Student: What are the target and the starting binder?

Tutor: The target is translation initiation factor IF-3 from Chitinophagaceae: MTAPQNPGGGFSRPPGNNPRPPFSGPRRDGFRGKLPPRKEPEHRINNLIRSPQVRLVGDNVEVGIYSIQEAIRLSQEQGLDLVEISPNVDPPVCKIIDYNKFLYDKKKKEKEKKRKNF

The starting design is a 94-residue minibinder: GPSPEEILERIGENLYQSVKAEYLARFKTEEAKARFEELAAEFKRRFEEAKARQARGEDTGPFLPGAEDLEDMMYAFLEKLAEIYREVKAEEAQ

Folding the sequences together gives this model.
Amino acid sequence: MTAPQNPGGGFSRPPGNNPRPPFSGPRRDGFRGKLPPRKEPEHRINNLIRSPQVRLVGDNVEVGIYSIQEAIRLSQEQGLDLVEISPNVDPPVCKIIDYNKFLYDKKKKEKEKKRKNF
Amino acid sequence: GPSPEEILERIGENLYQSVKAEYLARFKTEEAKARFEELAAEFKRRFEEAKARQARGEDTGPFLPGAEDLEDMMYAFLEKLAEIYREVKAEEAQ
């Protein structure tokens, strides 16, 4: 059973200001676990990192274990992000890098690996 | 001076030894320590052999002086080491 997508005649969200009062109730028929899965970020960064300690690696830090507060401070001094690379290592392995560039490089490597693998 | 690959290899080796030592300190029995060292060493040898084969590339593989490919392999290796640690730690608790 498919609910039509025109409650209120086409787009019912008012353009320019979305004060459409019909938001007052859950309208998603079959909602409750039927929402598309939310795309999870691949990596926790900065304040999203849950471990109280991290292991920093890279050539812009002294490799070692740091408190989360010190690691964030070091990332801020460099104008970069603290990025959790290996979350399952204890403490998690992190790098201080530009997160956007890291994501770009990671997607590029994933595409290259798919072309090599059958 | 050393190449970027040599630098990354040295960092990776130091990191491996450091993480391995920290995991070893968490076992309560010498039997678990010995088991973990045996598994870690076996996996390390397989990892080094895989690195060497990739470096020789039967074709133009992505593993060439790009530190990013070697770096990826290093992180995967550390994740596997953590998995081995958790398995042996669970066995020790039995």
């Amino acid at each position: 059973m498919t609910a039509p997508q025109n409650p209120g005649g086409g787009f019912s969200r008012p353009p320019g200001n979305n004060p459409r009062p019909p938001f007052s109730g859950p309208r998603r028929d079959g909602f409750r676990g039927k929402l598309p899965p939310r795309k999870e970020p691949e990596h926790r960064i900065n304040n999203l990192i849950r471990s109280p300690q991290v292991r920093l690696v890279g050539d812009n830090v002294e490799v070692g274990i740091y408190s989360i507060q010190e690691a964030i401070r070091l990332s801020q001094e460099q104008g970069l992000d603290l990025v959790e690379i290996s979350p399952n290592v204890d403490p998690p392995v992190c790098k201080i890098i530009d997160y956007n560039k890291f994501l770009y490089d990671k997607k590029k490597k994933e595409k290259e690996k798919k072309r090599k693998n059958f | 001076g050393p190449s970027p690959e040599e630098i990354l290899e040295r960092i990776g080796e130091n990191l491996y030894q450091s993480v391995k030592a920290e995991y070893l300190a968490r076992f309560k029995t010498e039997e678990a320590k010995a088991r973990f060292e045996e598994l870690a060493a076996e996996f390390k040898r397989r990892f080094e052999e895989a690195k060497a084969r990739q470096a020789r590339g039967e074709d133009t593989g992505p593993f060439l002086p790009g530190a990013e490919d070697l770096e990826d392999m290093m992180y995967a290796f550390l994740e596997k080491l953590a998995e081995i640690y958790r398995e042996v730690k669970a066995e020790e608790a039995q």

Student: Where do they meet?

Tutor: Every structure and binding outcome here is a computer prediction, not a measurement. From the binder's first helix, Leu15 and Val19 rest against target Arg55, with Leu15 also reaching Val57, and Glu22 forms a salt bridge to Arg55. Binder Tyr23 and Arg26 hydrogen-bond to the backbone of target Asp90, and Arg26 also pairs with its charge.

From the third helix, Glu71 pairs with target Lys95, and Tyr75 lies against Val57 and Ile85. Binder Glu79, Ala82 and Arg86 face the target's stretch from Ser86 to Val89.

Student: Is the mutant with L15M, Y75I and E79Y predicted to bind less well than the starting design?

Tutor: Yes, far less well. It has no reliable bound arrangement, so its new contacts are unknown. Methionine lengthens the side chain facing target Arg55 and Val57, isoleucine removes the ring beside Ile85, and tyrosine replaces a glutamate that hydrogen-bonds to Asn88. Any of these could be responsible.

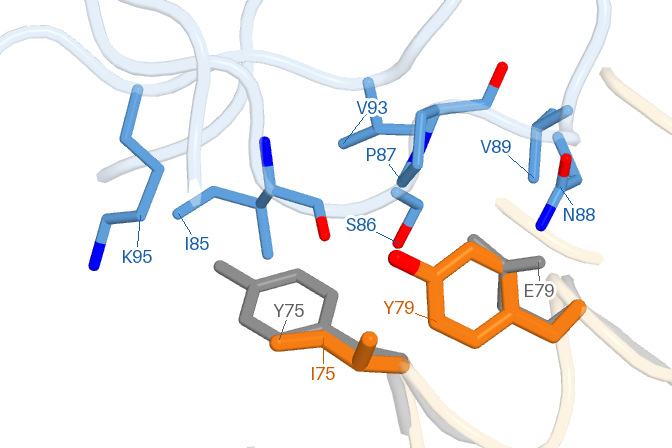
E79Y and Y75I are laid onto the earlier pose near target Ile85 and Asn88, with old side chains gray, new ones orange and target residues blue. The close-ups each come from a single predicted structure, whose polar contacts are dashed; only those that persist from model to model count as bonds in the text.

Student: How do E68A and E79Q together affect affinity?

Tutor: Predicted affinity drops sharply, and the binder finds no convincing placement. Its loop residue Glu68 only grazes target Lys109, whereas Glu79 sits against Ser86 and Asn88 and hydrogen-bonds to the latter. That makes E79Q the likelier cause, though this pair cannot establish it.

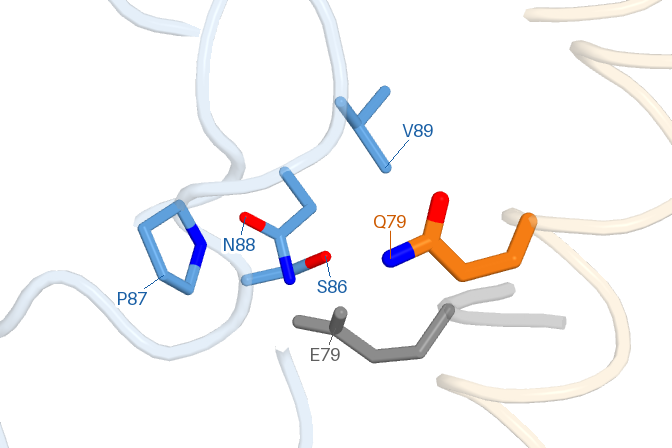
E79Q is shown beside target Ser86, Pro87, Asn88 and Val89.

Student: Should I prioritize Y23K with E71D?

Tutor: No, predicted binding falls steeply, with no trustworthy complex to inspect. Both mutations keep some chemistry but change the geometry. Lysine can donate a hydrogen bond to the backbone of target Asp90, but lacks tyrosine's rigid ring. Aspartate keeps the charge that pairs with target Lys95, but may fall short of it.

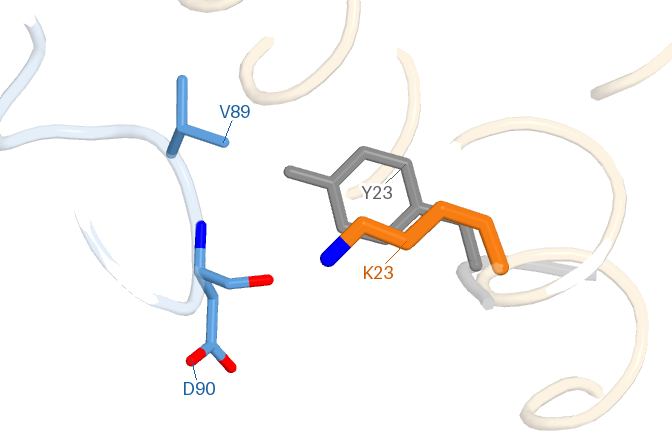
Y23K is overlaid on the earlier pose near target Val89 and Asp90.

Student: Does the mutant with I7R and G61D bind less well?

Tutor: No, it is predicted to bind better, and becomes the best design so far. Neither position 7, in the first helix, nor position 61, in a loop, touches the target consistently before or after. Arginine might be attracted to nearby target Asp59, but the contacts don't explain the gain or divide the credit.

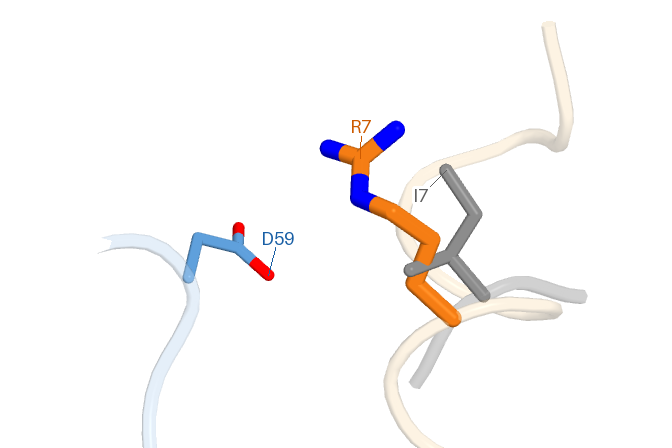
I7R is shown with target Asp59.

Student: With those carried forward, what does D72R do to affinity?

Tutor: Computed affinity decreases greatly. In the best design so far, Asp72 on the third helix forms a salt bridge with target Lys109. Arginine puts a positive charge close to that same lysine, so attraction probably turns into repulsion.

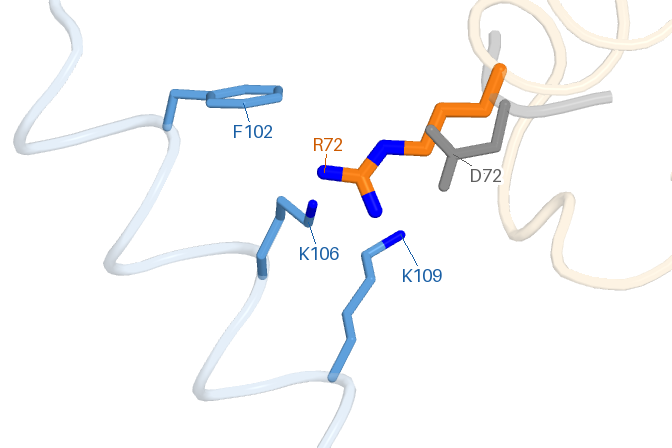
D72R is shown near target Phe102, Lys106 and Lys109.

Student: Is the combination of V19I, E71Y and E79N worth making?

Tutor: No, it is expected to bind far more weakly, and its position on the target is uncertain. Isoleucine adds a little bulk against target Arg55, tyrosine cannot form the salt bridge to Lys95, and asparagine offers Asn88 a shorter, neutral partner. Losing the acidic groups is a plausible cause, but no mutation is isolated.

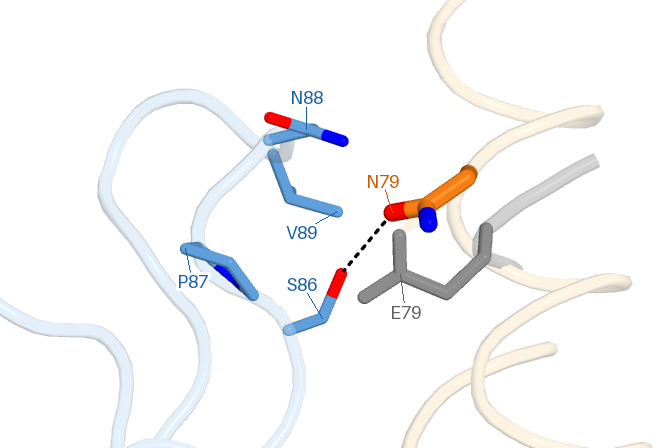
E79N is shown beside the target stretch from Ser86 to Val89.

Student: Does E68Y weaken binding relative to the best design so far?

Tutor: No, predicted binding improves, and we keep it. In the design carrying Arg7 and Asp61, binder Glu68 lies against target Lys109 and Lys113, but also close to the like charge of Glu110. Tyrosine nestles against all of them. It probably helps by removing that repulsion while giving their side-chain carbons a broad ring to lean on.

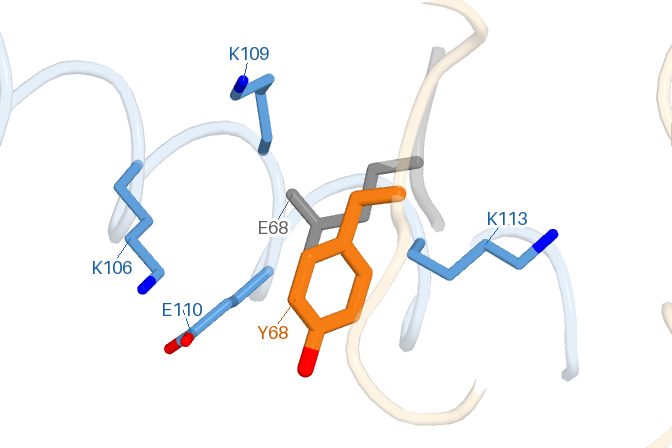
E68Y is shown with target Lys106, Lys109, Glu110 and Lys113.

Student: How does affinity respond to R26K, Y75Q and E79D together?

Tutor: Modelled affinity falls a long way, and no dependable pose emerges. Lysine keeps the charge facing target Asp90, but lacks arginine's broad hydrogen-bonding group. Glutamine puts a polar amide where Tyr75 covers target Val57, Ile85 and, in this background, Val93. Aspartate shortens the reach toward Asn88. All three could contribute.

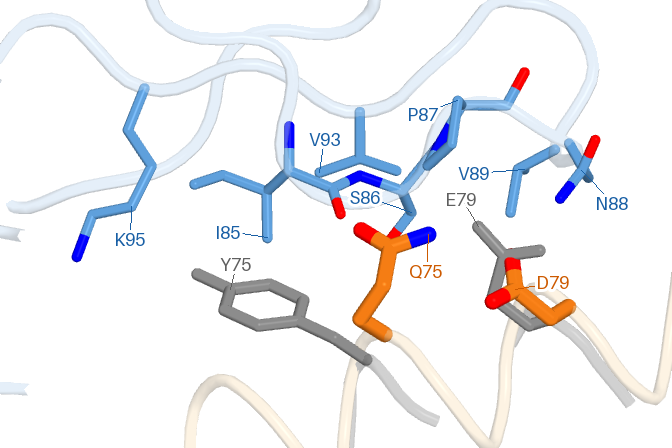
Y75Q and E79D are placed on the earlier pose near target Ile85, Asn88 and Val93.

Student: Should A82F be a priority?

Tutor: There is no particular reason, since predicted binding is about the same. Binder Ala82 touches target Val89, and phenylalanine extends to Asp90 as well. Binder Tyr75 gains contact with Ser86, while Glu79 trades a hydrogen bond to Asn88 for one to Ser86 and moves against Val89. Binder Arg26 loses its bond to the Asp90 backbone. Gains and losses seem to cancel, and Ala82 stays.

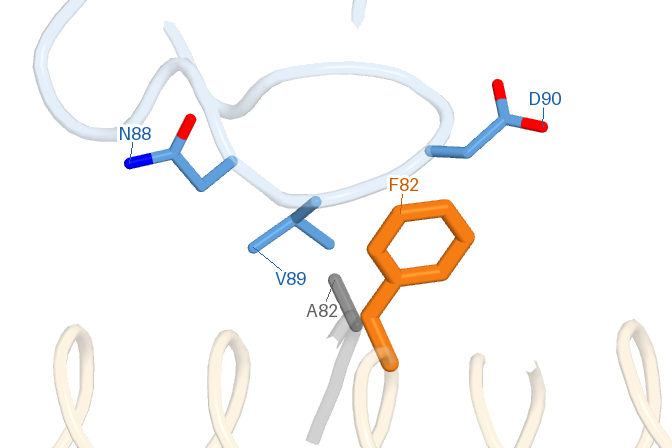
A82F is shown with target Asn88, Val89 and Asp90.

Student: Does the mutant with A76G and K89Y bind less well?

Tutor: Yes, it is predicted to be weaker. Both binder positions lie in the third helix, and neither has lasting target contact before or after. Yet binder Arg26 loses its hydrogen bond to the Asp90 backbone, and Ala82 leaves target Val89. Glycine tends to destabilize helices, so A76G may disturb the binding face indirectly, though K89Y could matter too.

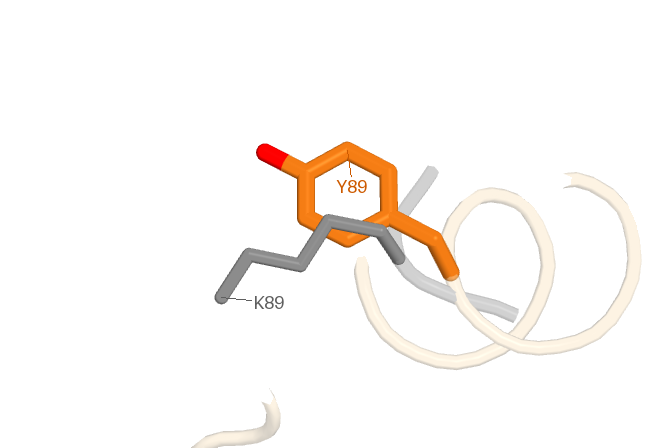
K89Y is shown with no target residue close enough to draw.

Student: What is the effect of D69L with Y75L?

Tutor: Predicted affinity is much lower, with no well-defined complex. Asp69, in the binder's loop, forms a salt bridge to target Lys109 that leucine cannot make. At position 75, leucine stays hydrophobic but may cover Val57, Ile85 and Val93 less fully than tyrosine. Either loss could account for the result.

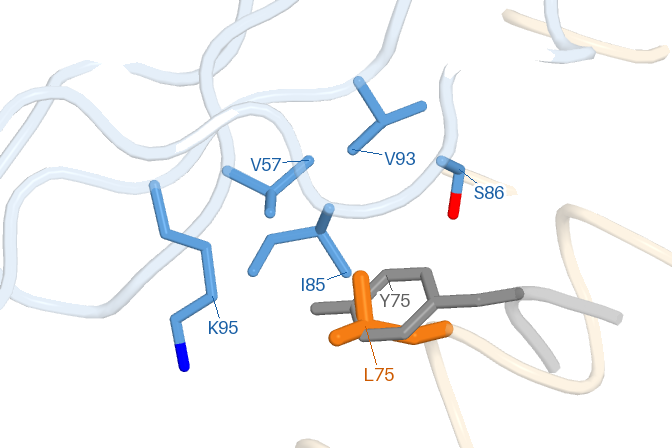
Y75L is shown with target Val57, Ile85, Ser86, Val93 and Lys95.

Student: Should I prioritize E79D by itself?

Tutor: No, computed binding falls sharply. Glu79 fits against target Ser86 and Asn88 and hydrogen-bonds to Asn88, including its backbone. Aspartate, one carbon shorter, loses those bonds and only brushes Ser86, Asn88 and Val89. Binder Tyr68 also slips off Lys109, and Ala82 off target Val89. The charge is unchanged, so reach appears to matter.

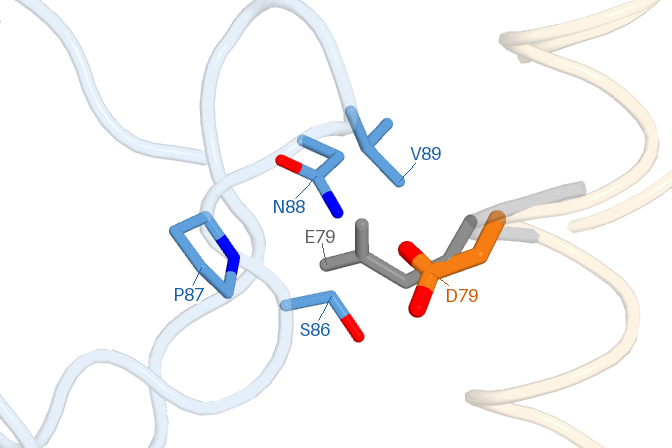
E79D is shown facing target Ser86, Pro87, Asn88 and Val89.

Student: Does S18D combined with E79D bind less well than the best design so far?

Tutor: Yes, predicted binding is weaker, though the drop is smaller than with E79D alone. Asp79 again lacks the hydrogen bonds to target Asn88. Position 18, in the first helix, only skims target Arg55 as either serine or aspartate. A weak attraction to that arginine might soften the loss, but no salt bridge appears.

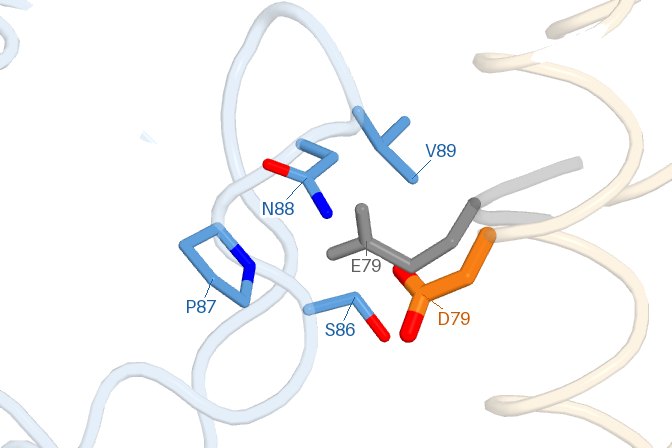
E79D, from the mutant also carrying S18D, is shown near target Ser86 through Val89.

Student: How do R26Y and E79L change affinity?

Tutor: Expected affinity decreases greatly, and the binder has no credible docked position. Tyrosine gives up the positive charge that pairs with target Asp90, and leucine's side chain cannot hydrogen-bond to Asn88. The pair strips polar anchors from the same target loop, which probably explains the loss.

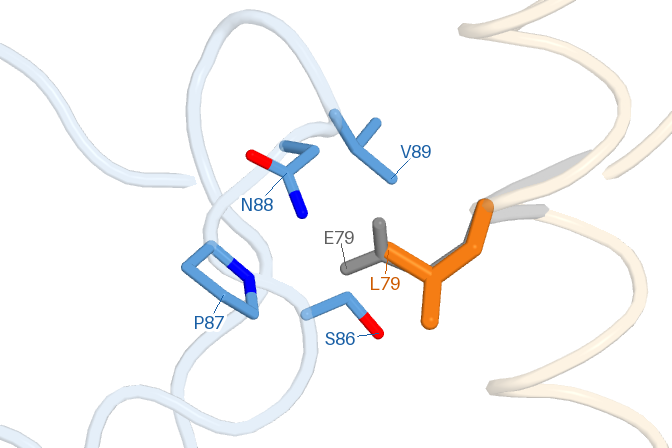
E79L is superimposed on the earlier pose beside target Ser86 through Val89.

Student: Is E79Q alone one to prioritize?

Tutor: No, predicted binding is far weaker. Glutamine is about as long as glutamate, yet it loses the hydrogen bonds and keeps only a faint contact with target Asn88. Binder Arg26 also loses its bond to the Asp90 backbone. Taken with E79D, this suggests the site needs both glutamate's length and its carboxylate, a strong hydrogen-bond acceptor.

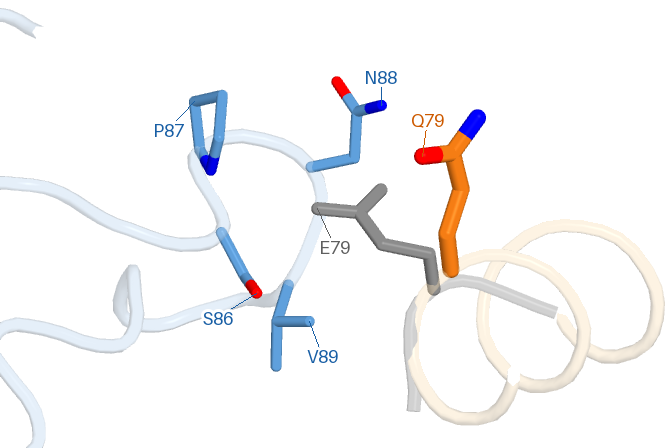
E79Q is shown with target Asn88 and its neighbours Ser86, Pro87 and Val89.

Student: Does the mutant with L15V, V19I and E49R bind less well?

Tutor: No, it is predicted to bind better and becomes the best design so far. Binder Val15 sits more loosely than leucine, just reaching target Arg55, Val57 and Val63. Ile19 keeps the contact with Arg55 and adds Val89. Position 49, in the second helix, makes no steady contact either way. The extra packing may help, but no mutation can take sole credit. V19I also appears in the much weaker mutant with E71Y and E79N, so its companions evidently matter.

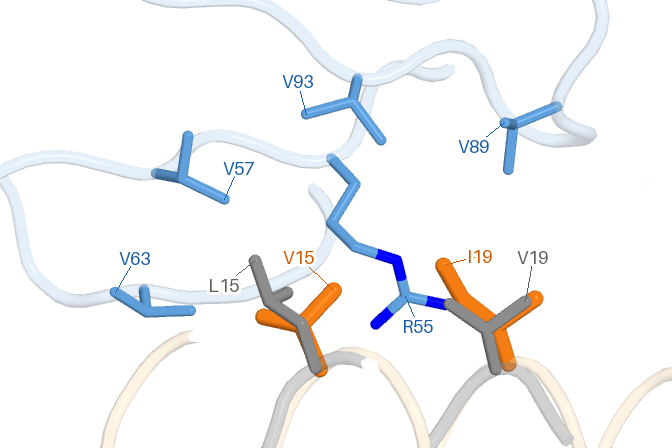
V19I and L15V are shown with target Arg55, Val57, Val63, Val89 and Val93.

Student: Which design is best overall?

Tutor: That one, carrying I7R, L15V, V19I, E49R, G61D and E68Y. It is predicted to bind far better than the start, with a confidently modelled interface in which Arg7 now forms a salt bridge to target Asp59.

Its sequence is: GPSPEERLERIGENVYQSIKAEYLARFKTEEAKARFEELAAEFKRRFERAKARQARGEDTDPFLPGAYDLEDMMYAFLEKLAEIYREVKAEEAQ

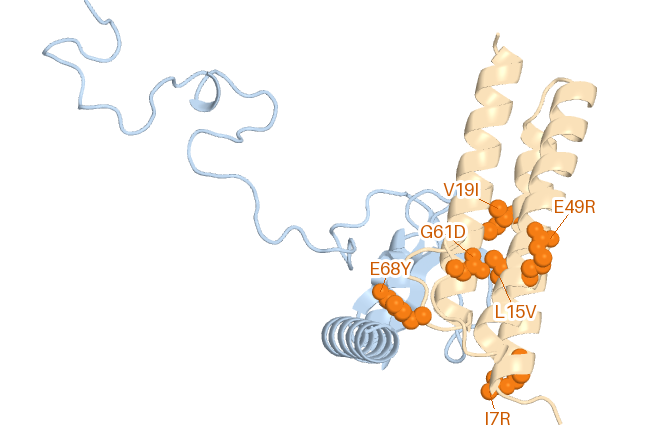
The whole final complex shows the target in pale blue and the binder in pale orange, with side chains that differ from the start as orange spheres.

Student: What does this target want from a binder?

Tutor: The predictions favor glutamate at binder position 79, bonding to target Asn88, and an acid at 72, facing Lys109. They favor tyrosine over glutamate at 68, against Lys109, Glu110 and Lys113. Single mutations support each of these.

With less direct evidence, they favor Tyr75 over the target's Val57, Ile85 and Val93, and Ile19 against Arg55 and Val89. The best design also keeps binder Tyr23 and Arg26 on target Asp90, and Arg86 on the Asn88 backbone. Its Glu22, Asp69 and Glu71 pair with target Arg55, Lys109 and Lys95 respectively.

The predictions argue against shortening or neutralizing Glu79, placing a positive charge at 72 and, more tentatively, putting glycine into the third helix. Extra bulk at 82 is tolerated but brings no predicted gain.